User: The target is a DUF1810 family protein.

Target sequence: MDDQYNLQRFVSAQDPVYGDALAMLRRGMMCTPYTELIFPTLATGRSDTGADPYAITSLDEAGAYLQSPILGGRYRECVGTLQRLSDLSARAVFGDEDTMKLHASLTLFSEASNDEFLLETIFDVWFDGQIDEGTMRKLYSVS

Starting binder: SRLEELRAEIEELAAEYKGIFRKYLELKRRGMTEEEYEEVMAEGREWKRMIKRTKREYYTLLSLQ

In silico complex, binder last:
């Protein structure tokens, strides 16, 4: 009832692994199982058959995610860790495929908040100041 | 065209926002006071709101093309 977006699904999935994921990130290594979990992206809008259960469905949900003391705290902690890794490239830390997922996630959450200058640092250093156009088109598309 | 005008406006606003971001980094480097933090964050929020409003109009119109 109090969890309009069922954000508990993220908390439950992250709790057993977050410490390990953060430790990997601090070493400058991240892999597929953890990237999608700790850096969620916007849902495609397709049928939920086979859909990623850890996709964010709207800008309002992304805002609620950041407002969560647990999830918002974790997201900001991870972004702060990326800032400290700025000597490396995104590809060195995440690999080619997960770099695209990171870019989409950062774009989504940047749009959900007016107060996240930390995200701006990562865009400037790792993405040449560019947002992910795919995420923006999905967010503001009229059907 | 309206799309070209909106894209140009987004680029102009983003350049101003980047200036505020650089101000934040400078303040952080030398140890910013709480008052300086609140001021730069408030300025950043204002510019980000303007950018978001313009982006919303742009991508909405783009999706109708």
């Amino acid at each position: 009832m109090d969890d309009q977006y069922n954000l508990q699904r993220f908390v439950s999935a992250q709790d057993p692994v977050y410490g390990d994921a953060l430790a990997m990130l601090r070493r400058g290594m991240m892999c597929t199982p953890y990237t999608e979990l700790i850096f969620p992206t916007l849902a495609t809008g397709r049928s939920d058959t086979g859909a990623d259960p850890y996709a964010i469905t709207s800008l309002d949900e992304a805002g609620a995610y950041l407002q969560s003391p647990i999830l918002g705290g974790r997201y900001r902690e991870c972004v702060g860790t990326l800032q400290r890794l700025s000597d490396l490239s995104a590809r060195a830390v995440f690999g080619d495929e997960d770099t695209m997922k990171l870019h989409a996630s950062l774009t989504l959450f940047s749009e959900a908040s007016n107060d996240e200058f930390l995200l701006e640092t990562i865009f400037d250093v790792w993405f040449d100041g560019q947002i992910d156009e795919g995420t923006m088109r999905k967010l503001y598309s009229v059907s | 065209s309206r799309l070209e005008e909106l894209r140009a406006e987004i680029e102009e606003l983003a350049a101003e926002y980047k200036g505020i971001f650089r101000k934040y980094l400078e303040l952080k480097r030398r140890g910013m006071t709480e008052e300086e933090y609140e001021e730069v964050m408030a300025e950043g929020r204002e510019w980000k709101r303007m950018i978001k409003r313009t982006k919303r109009e742009y991508y909405t119109l783009l999706s109708l093309q």

Model: All structures and binding effects discussed here are computed predictions, not experimental measurements.

User: What does Tyr24Phe+Leu25Ile do in the binder's first helix?

Model: It ranks worse than the starting design, which stays the parent. Position 24 rests against target Phe117 with either ring, and neither residue at 25 holds a steady target contact. Elsewhere, binder Lys48 gains a salt bridge to target Glu120, while binder Arg45 loses one to Asp115. These contacts don't reveal which mutation is responsible.

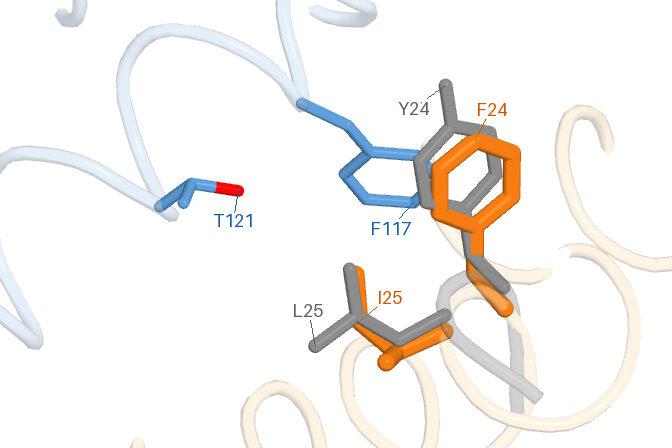
Tyr24Phe+Leu25Ile, with old side chains in gray, new ones in orange, and target Phe117 and Thr121 in blue. The close-ups each come from a single predicted structure, whose polar contacts are dashed; some don't hold up in repeat predictions, and the text doesn't count them.

User: And Met41Leu+Tyr59Met, in the second helix?

Model: Computed binding goes down sharply. In the parent, Met41 touches target Asp115 and Phe117, while Tyr59 hydrogen-bonds to target Glu133 and lies against Met136, Arg137 and Tyr140. The variant cannot be placed reliably on the target, and the effects of its mutations cannot be separated.

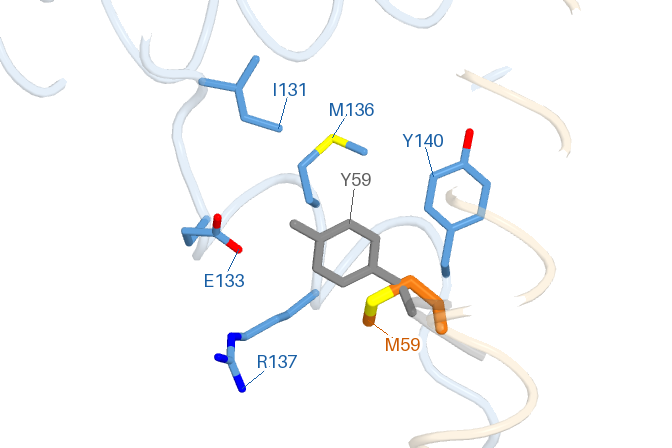
Tyr59Met overlaid on the parent's pose, near target Glu133, Met136, Arg137 and Tyr140.

User: What about Tyr59Phe alone?

Model: It comes out behind in the prediction. Phenylalanine keeps the ring but lacks the hydroxyl that bonds to target Glu133, suggesting that this bond matters. The variant's placement is too uncertain to confirm that.

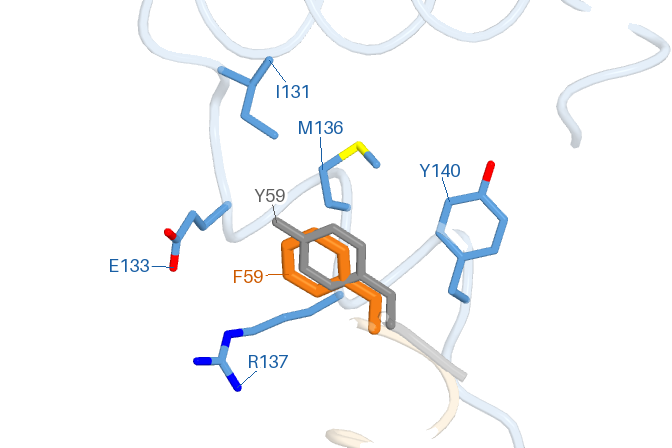
Tyr59Phe beside target Glu133, Met136, Arg137 and Tyr140.

User: How does Tyr59Leu fare?

Model: Predicted affinity decreases greatly, and no dependable bound structure emerges. Leucine is hydrophobic but has neither hydroxyl nor ring. Since it costs more than phenylalanine, a broad aromatic face probably suits the surface formed by target Met136, Arg137 and Tyr140.

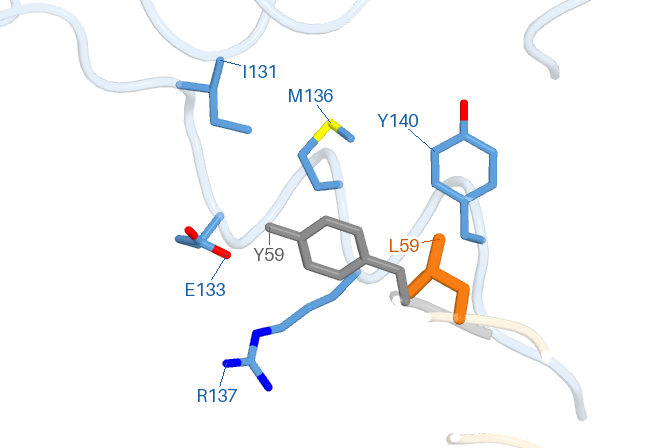
Tyr59Leu superimposed on the parent's pose, with target Glu133, Met136, Arg137 and Tyr140.

User: What happens with Phe21His+Gly44Phe, one mutation in each helix?

Model: This variant ranks far better and becomes the parent. Gly44 only grazes target Phe117, whereas Phe44 spreads across Asp115, Glu116, Phe117 and Glu120. His21 keeps the old ring's contacts with target Phe117 and Thr121 but gives up Glu120. Binder Ile20 now reaches target Phe117, and binder Trp47 and Lys48 lean on Glu120, although Arg45 loses its salt bridge. Filling the space beside glycine with a ring plausibly drives the gain, but neither mutation is tested alone.

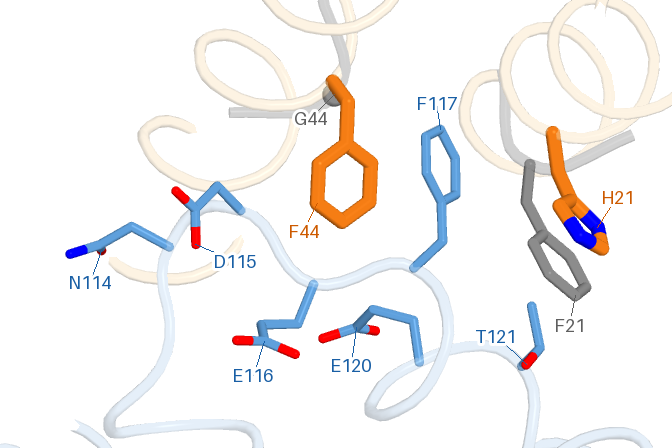
Phe21His+Gly44Phe with target Asp115, Glu116, Phe117, Glu120 and Thr121.

User: How does Arg56Tyr+Leu62Met, late in the second helix, compare?

Model: It falls behind the new parent in the prediction. Tyr56 meets target Tyr140 as arginine does, but Met62 lacks leucine's steady contact with target Arg137. Binder Tyr17 gains hydrogen bonds, while binder Ile20, Met41 and Arg45 lose packing around target Phe117 and Asp115. Either mutation could be responsible.

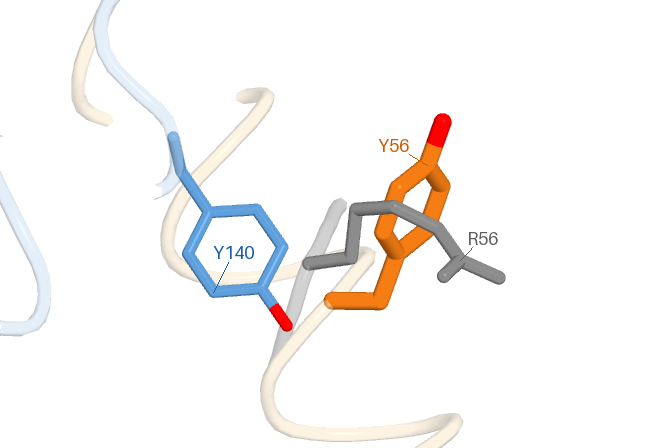
Arg56Tyr next to target Tyr140.

User: What is the effect of Phe44Tyr?

Model: It is predicted to diminish binding greatly. The ring still touches target Asp115, Phe117 and Glu120 but loses Glu116. Binder Ile20, Met41 and Arg45 also lose packing, and new salt bridges from binder Arg45 and Lys55 don't compensate. The added hydroxyl may crowd the site or be costly to bury without a partner.

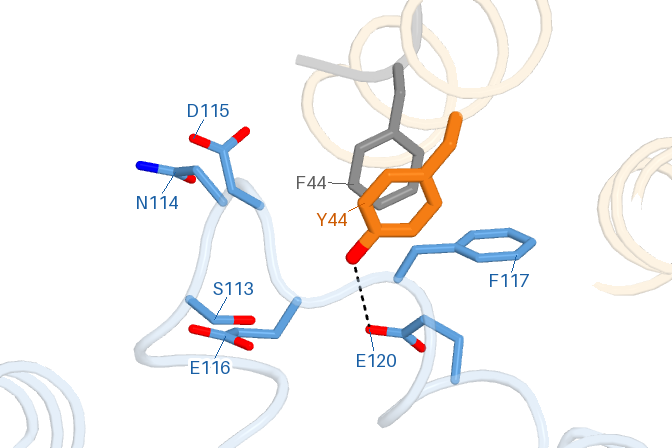
Phe44Tyr among target Asp115, Glu116, Phe117 and Glu120.

User: And His21Met?

Model: Predicted affinity decreases. Histidine touches target Phe117 and Thr121, while methionine keeps only Phe117, and binder Tyr17 and Ile20 lose their contacts with that residue. A flat ring at 21 may support this patch better than a flexible chain.

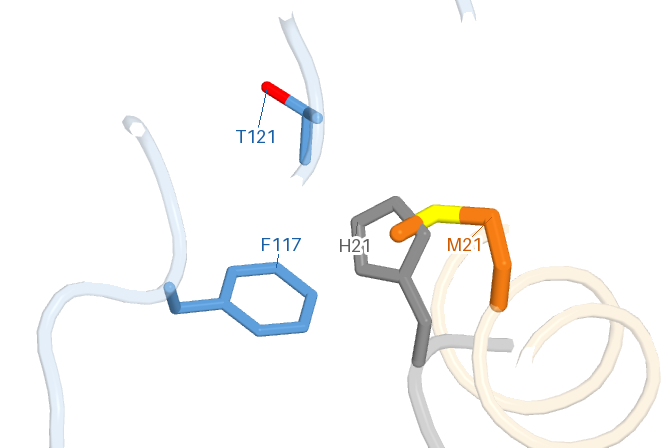
His21Met beside target Phe117 and Thr121.

User: What does Lys48His do, midway along the second helix?

Model: It ranks far worse. Lys48 hydrogen-bonds to the backbone and side chain of target Ser110, lies along Asn114 and forms a salt bridge with Glu120. Histidine is shorter and mostly uncharged, so it probably cannot do the same, though the variant has no trustworthy pose to inspect.

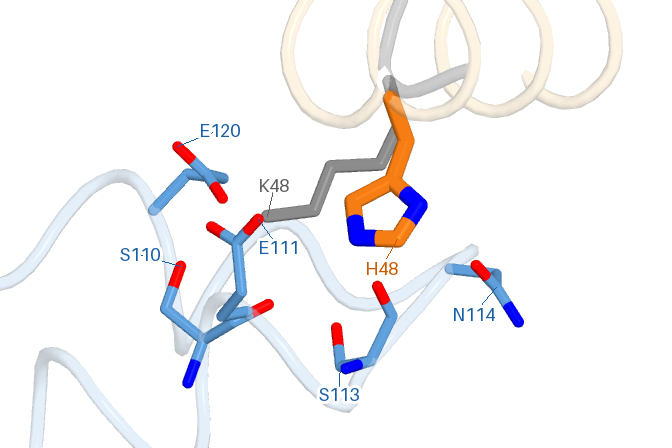
Lys48His laid onto the parent's pose, near target Ser110, Asn114 and Glu120.

User: How about Lys52Tyr+Leu64Ala, further along that helix?

Model: Computed binding drops steeply. The parent's Lys52 hydrogen-bonds to target Asn114 and the backbone of Glu111 and Ser113, and its Leu64 touches target Val142. Tyrosine is probably a poor substitute for an ammonium group that can donate several hydrogen bonds. However, alanine also trims position 64, and the variant's binding geometry is unresolved.

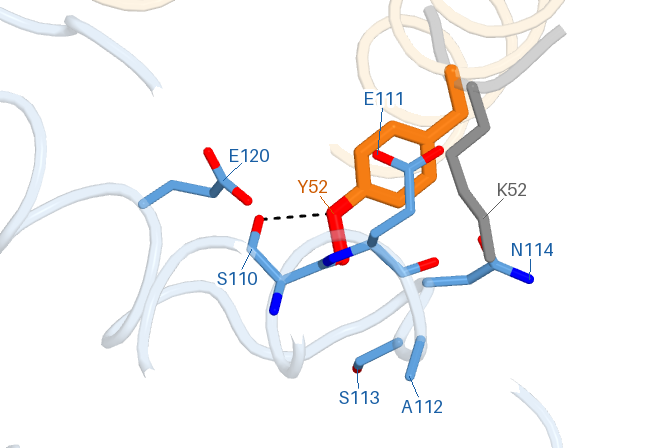
Lys52Tyr with target Glu111, Ser113 and Asn114.

User: What comes of Tyr24Arg+Phe44Ala?

Model: The pair comes out far behind in the prediction. Both mutations remove rings that lie against target Phe117, and alanine is likely too small to cover the neighbouring residues as Phe44 does. This fits a need for aromatic packing here, but the pose is unreliable and each mutation's share is unknown.

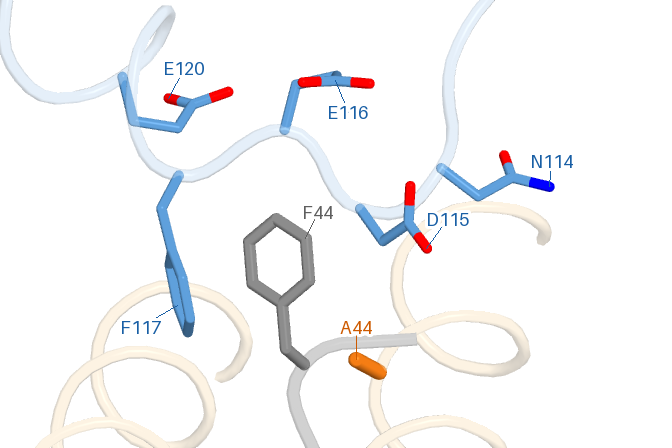
Phe44Ala near target Asp115, Glu116, Phe117 and Glu120.

User: And Lys48Arg+Arg56Asp?

Model: Predicted affinity decreases sharply, with no convincing placement on the target. Arginine keeps the charge at 48, but its wider tip may not fit between target Ser110 and Glu120. Aspartate at 56 shortens the side chain that reaches target Tyr140 and brings negative charge toward an acidic face. Either could account for the loss.

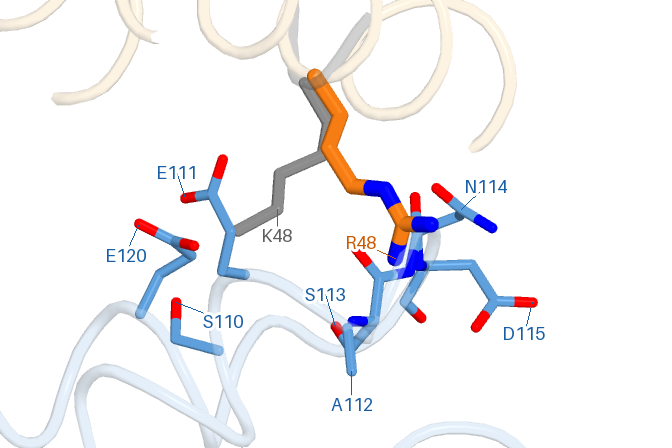
Lys48Arg overlaid on the parent's pose, beside target Ser110, Asn114 and Glu120.

User: Where does Tyr59Ala+Leu64Gln rank?

Model: Far worse than the parent. Ala59 still touches target Met136 and Tyr140 but loses Ile131, Arg137 and Glu133, including the hydrogen bond. Gln64 lets go of target Val142, and binder Ser63 loses its bond to that residue's backbone. Given the earlier single mutations at 59, the missing tyrosine is the likelier cause.

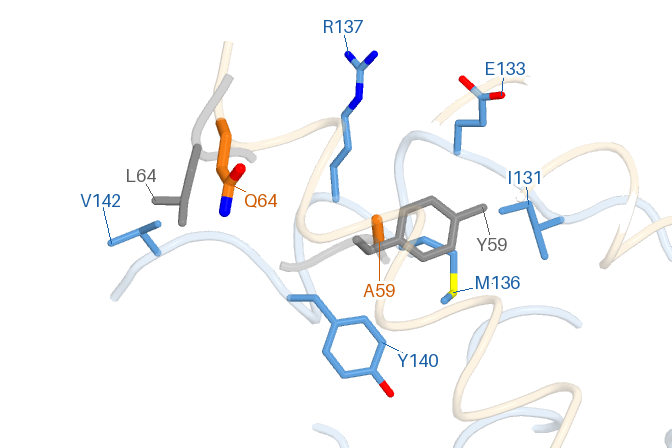
Tyr59Ala+Leu64Gln with target Ile131, Glu133, Met136, Arg137, Tyr140 and Val142.

User: What does Tyr17Phe do in the first helix?

Model: Computed binding goes up, making this variant the parent. Tyr17 touches target Phe117 and Glu120, and Phe17 extends that to Thr121 and Asp124. Binder His21 gains a hydrogen bond to target Asp124, and binder Lys18 and Arg45 form salt bridges with Asp128 and Asp115, respectively. Some packing is lost, including that of binder Ile20 and His21 on Phe117. Removing the hydroxyl may let the ring settle more fully against the target helix.

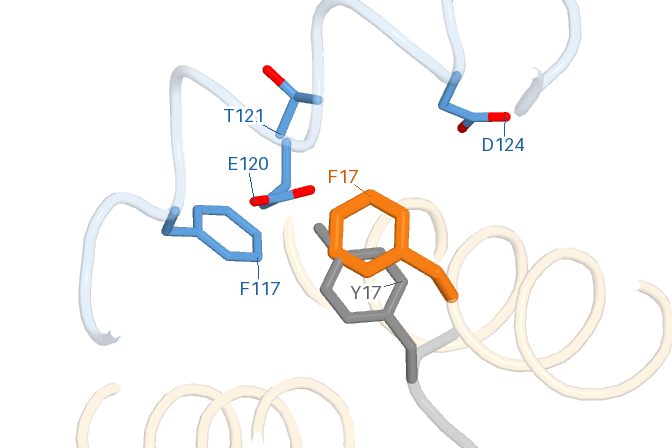
Tyr17Phe against target Phe117, Glu120, Thr121 and Asp124.

User: What about Tyr24Phe by itself?

Model: It ranks about the same, so the parent keeps tyrosine. Either ring meets target Phe117, suggesting that the hydroxyl adds little. This hints that Leu25Ile lies behind the earlier pair's poorer result, although the parent differs.

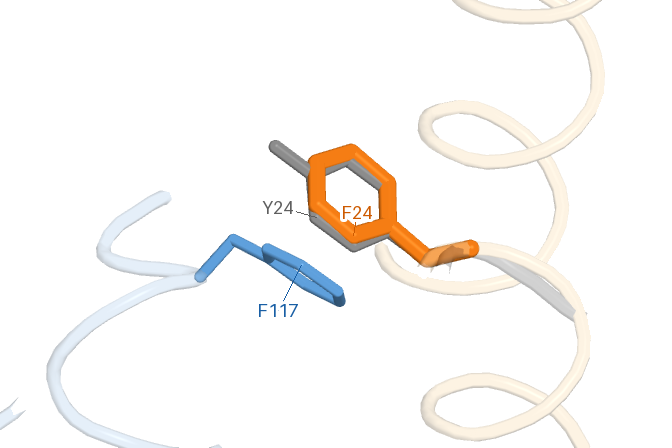
Tyr24Phe beside target Phe117.

User: And Ala14Ile, earlier in that helix?

Model: Predicted affinity is essentially unchanged, and the mutation is not kept. Isoleucine rests on target Gly129, a loop residue that alanine only brushes, while binder Lys48 loses packing against target Glu120. An added contact need not bring a net gain.

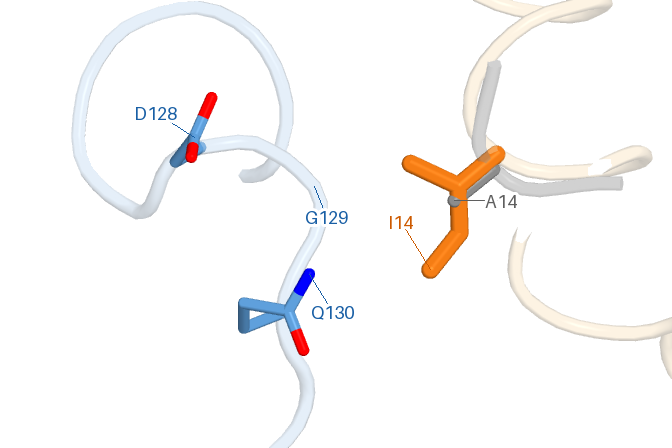
Ala14Ile near target Asp128, Gly129 and Gln130.

User: How does Leu62Gln fare?

Model: It comes out level in the prediction, and the parent stands. Leucine lies against target Arg137, whereas glutamine hardly reaches it, so this peripheral contact seems to contribute little.

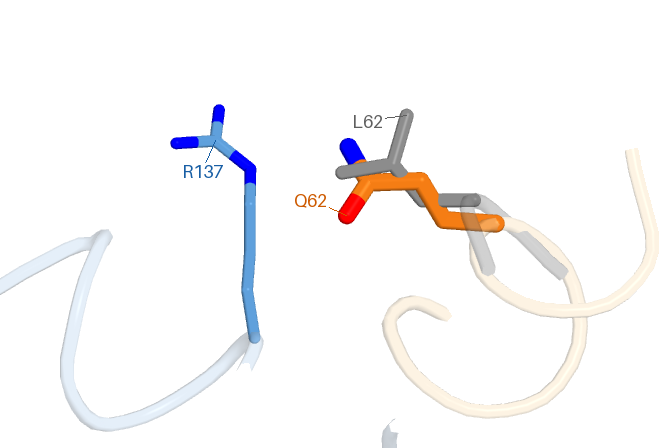
Leu62Gln next to target Arg137.

User: What happens with Leu64Asp?

Model: Computed binding holds about steady, and the parent is retained. Aspartate loses leucine's contact with target Val142, which therefore looks dispensable. That points toward positions 52 and 59 as the main sources of the losses in the earlier pairs involving Leu64.

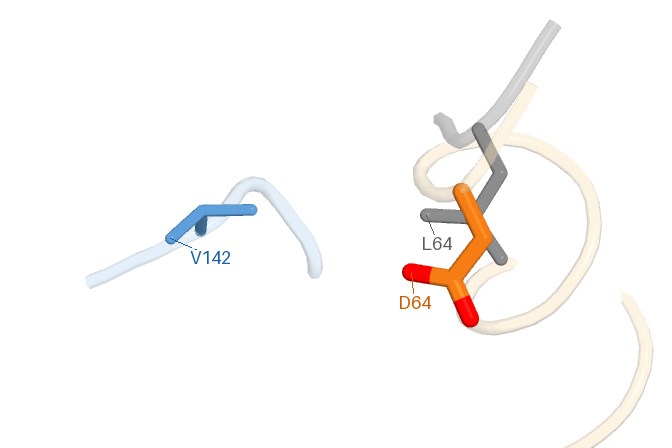
Leu64Asp beside target Val142.

User: Which design is best overall, and what does this target want from a binder?

Model: The best is Tyr17Phe+Phe21His+Gly44Phe, which ranks far better than the start and has a confidently predicted interface.

Its sequence: SRLEELRAEIEELAAEFKGIHRKYLELKRRGMTEEEYEEVMAEFREWKRMIKRTKREYYTLLSLQ

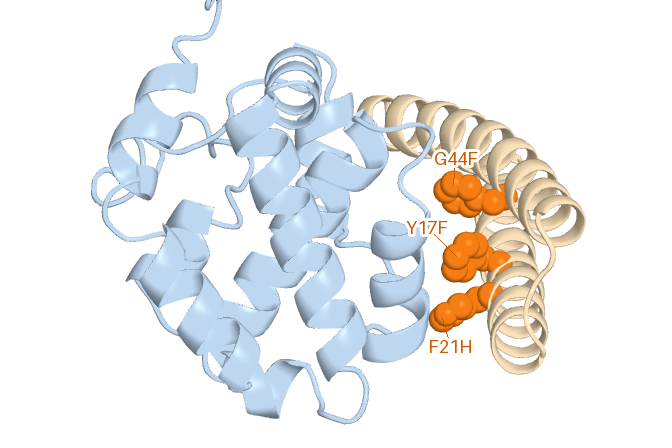
The whole final complex, with the target in pale blue, the binder in pale orange, and the Tyr17Phe, Phe21His and Gly44Phe side chains as orange spheres.

The predictions favor aromatic packing around target Phe117, Glu120 and Thr121. At binder positions 17 and 44, phenylalanine does better than tyrosine, especially at 44, while position 24 accepts either ring. At 21, histidine is preferred to methionine, and in the best design it touches target Thr121 and hydrogen-bonds to Asp124.

Along target Ser110 to Asn114, they favor lysines at binder positions 48 and 52, whose long chains bring charged hydrogen-bond donors to the backbone. The evidence is firmer for 48, since 52 changes only in a pair. Binder Arg7, Lys18, Arg45 and Lys55 add modelled salt bridges to this acidic face, though none is tested by mutation.

At binder position 59 they favor tyrosine, with its ring against target Met136, Arg137 and Tyr140 and its hydroxyl bonded to Glu133. Binder positions 14, 62 and 64 tolerate the single mutations tried. By these predictions, the changes to avoid are adding a hydroxyl at 17 or 44, removing the rings around target Phe117, replacing Lys48 or Lys52, and giving up either the ring or the hydroxyl of Tyr59.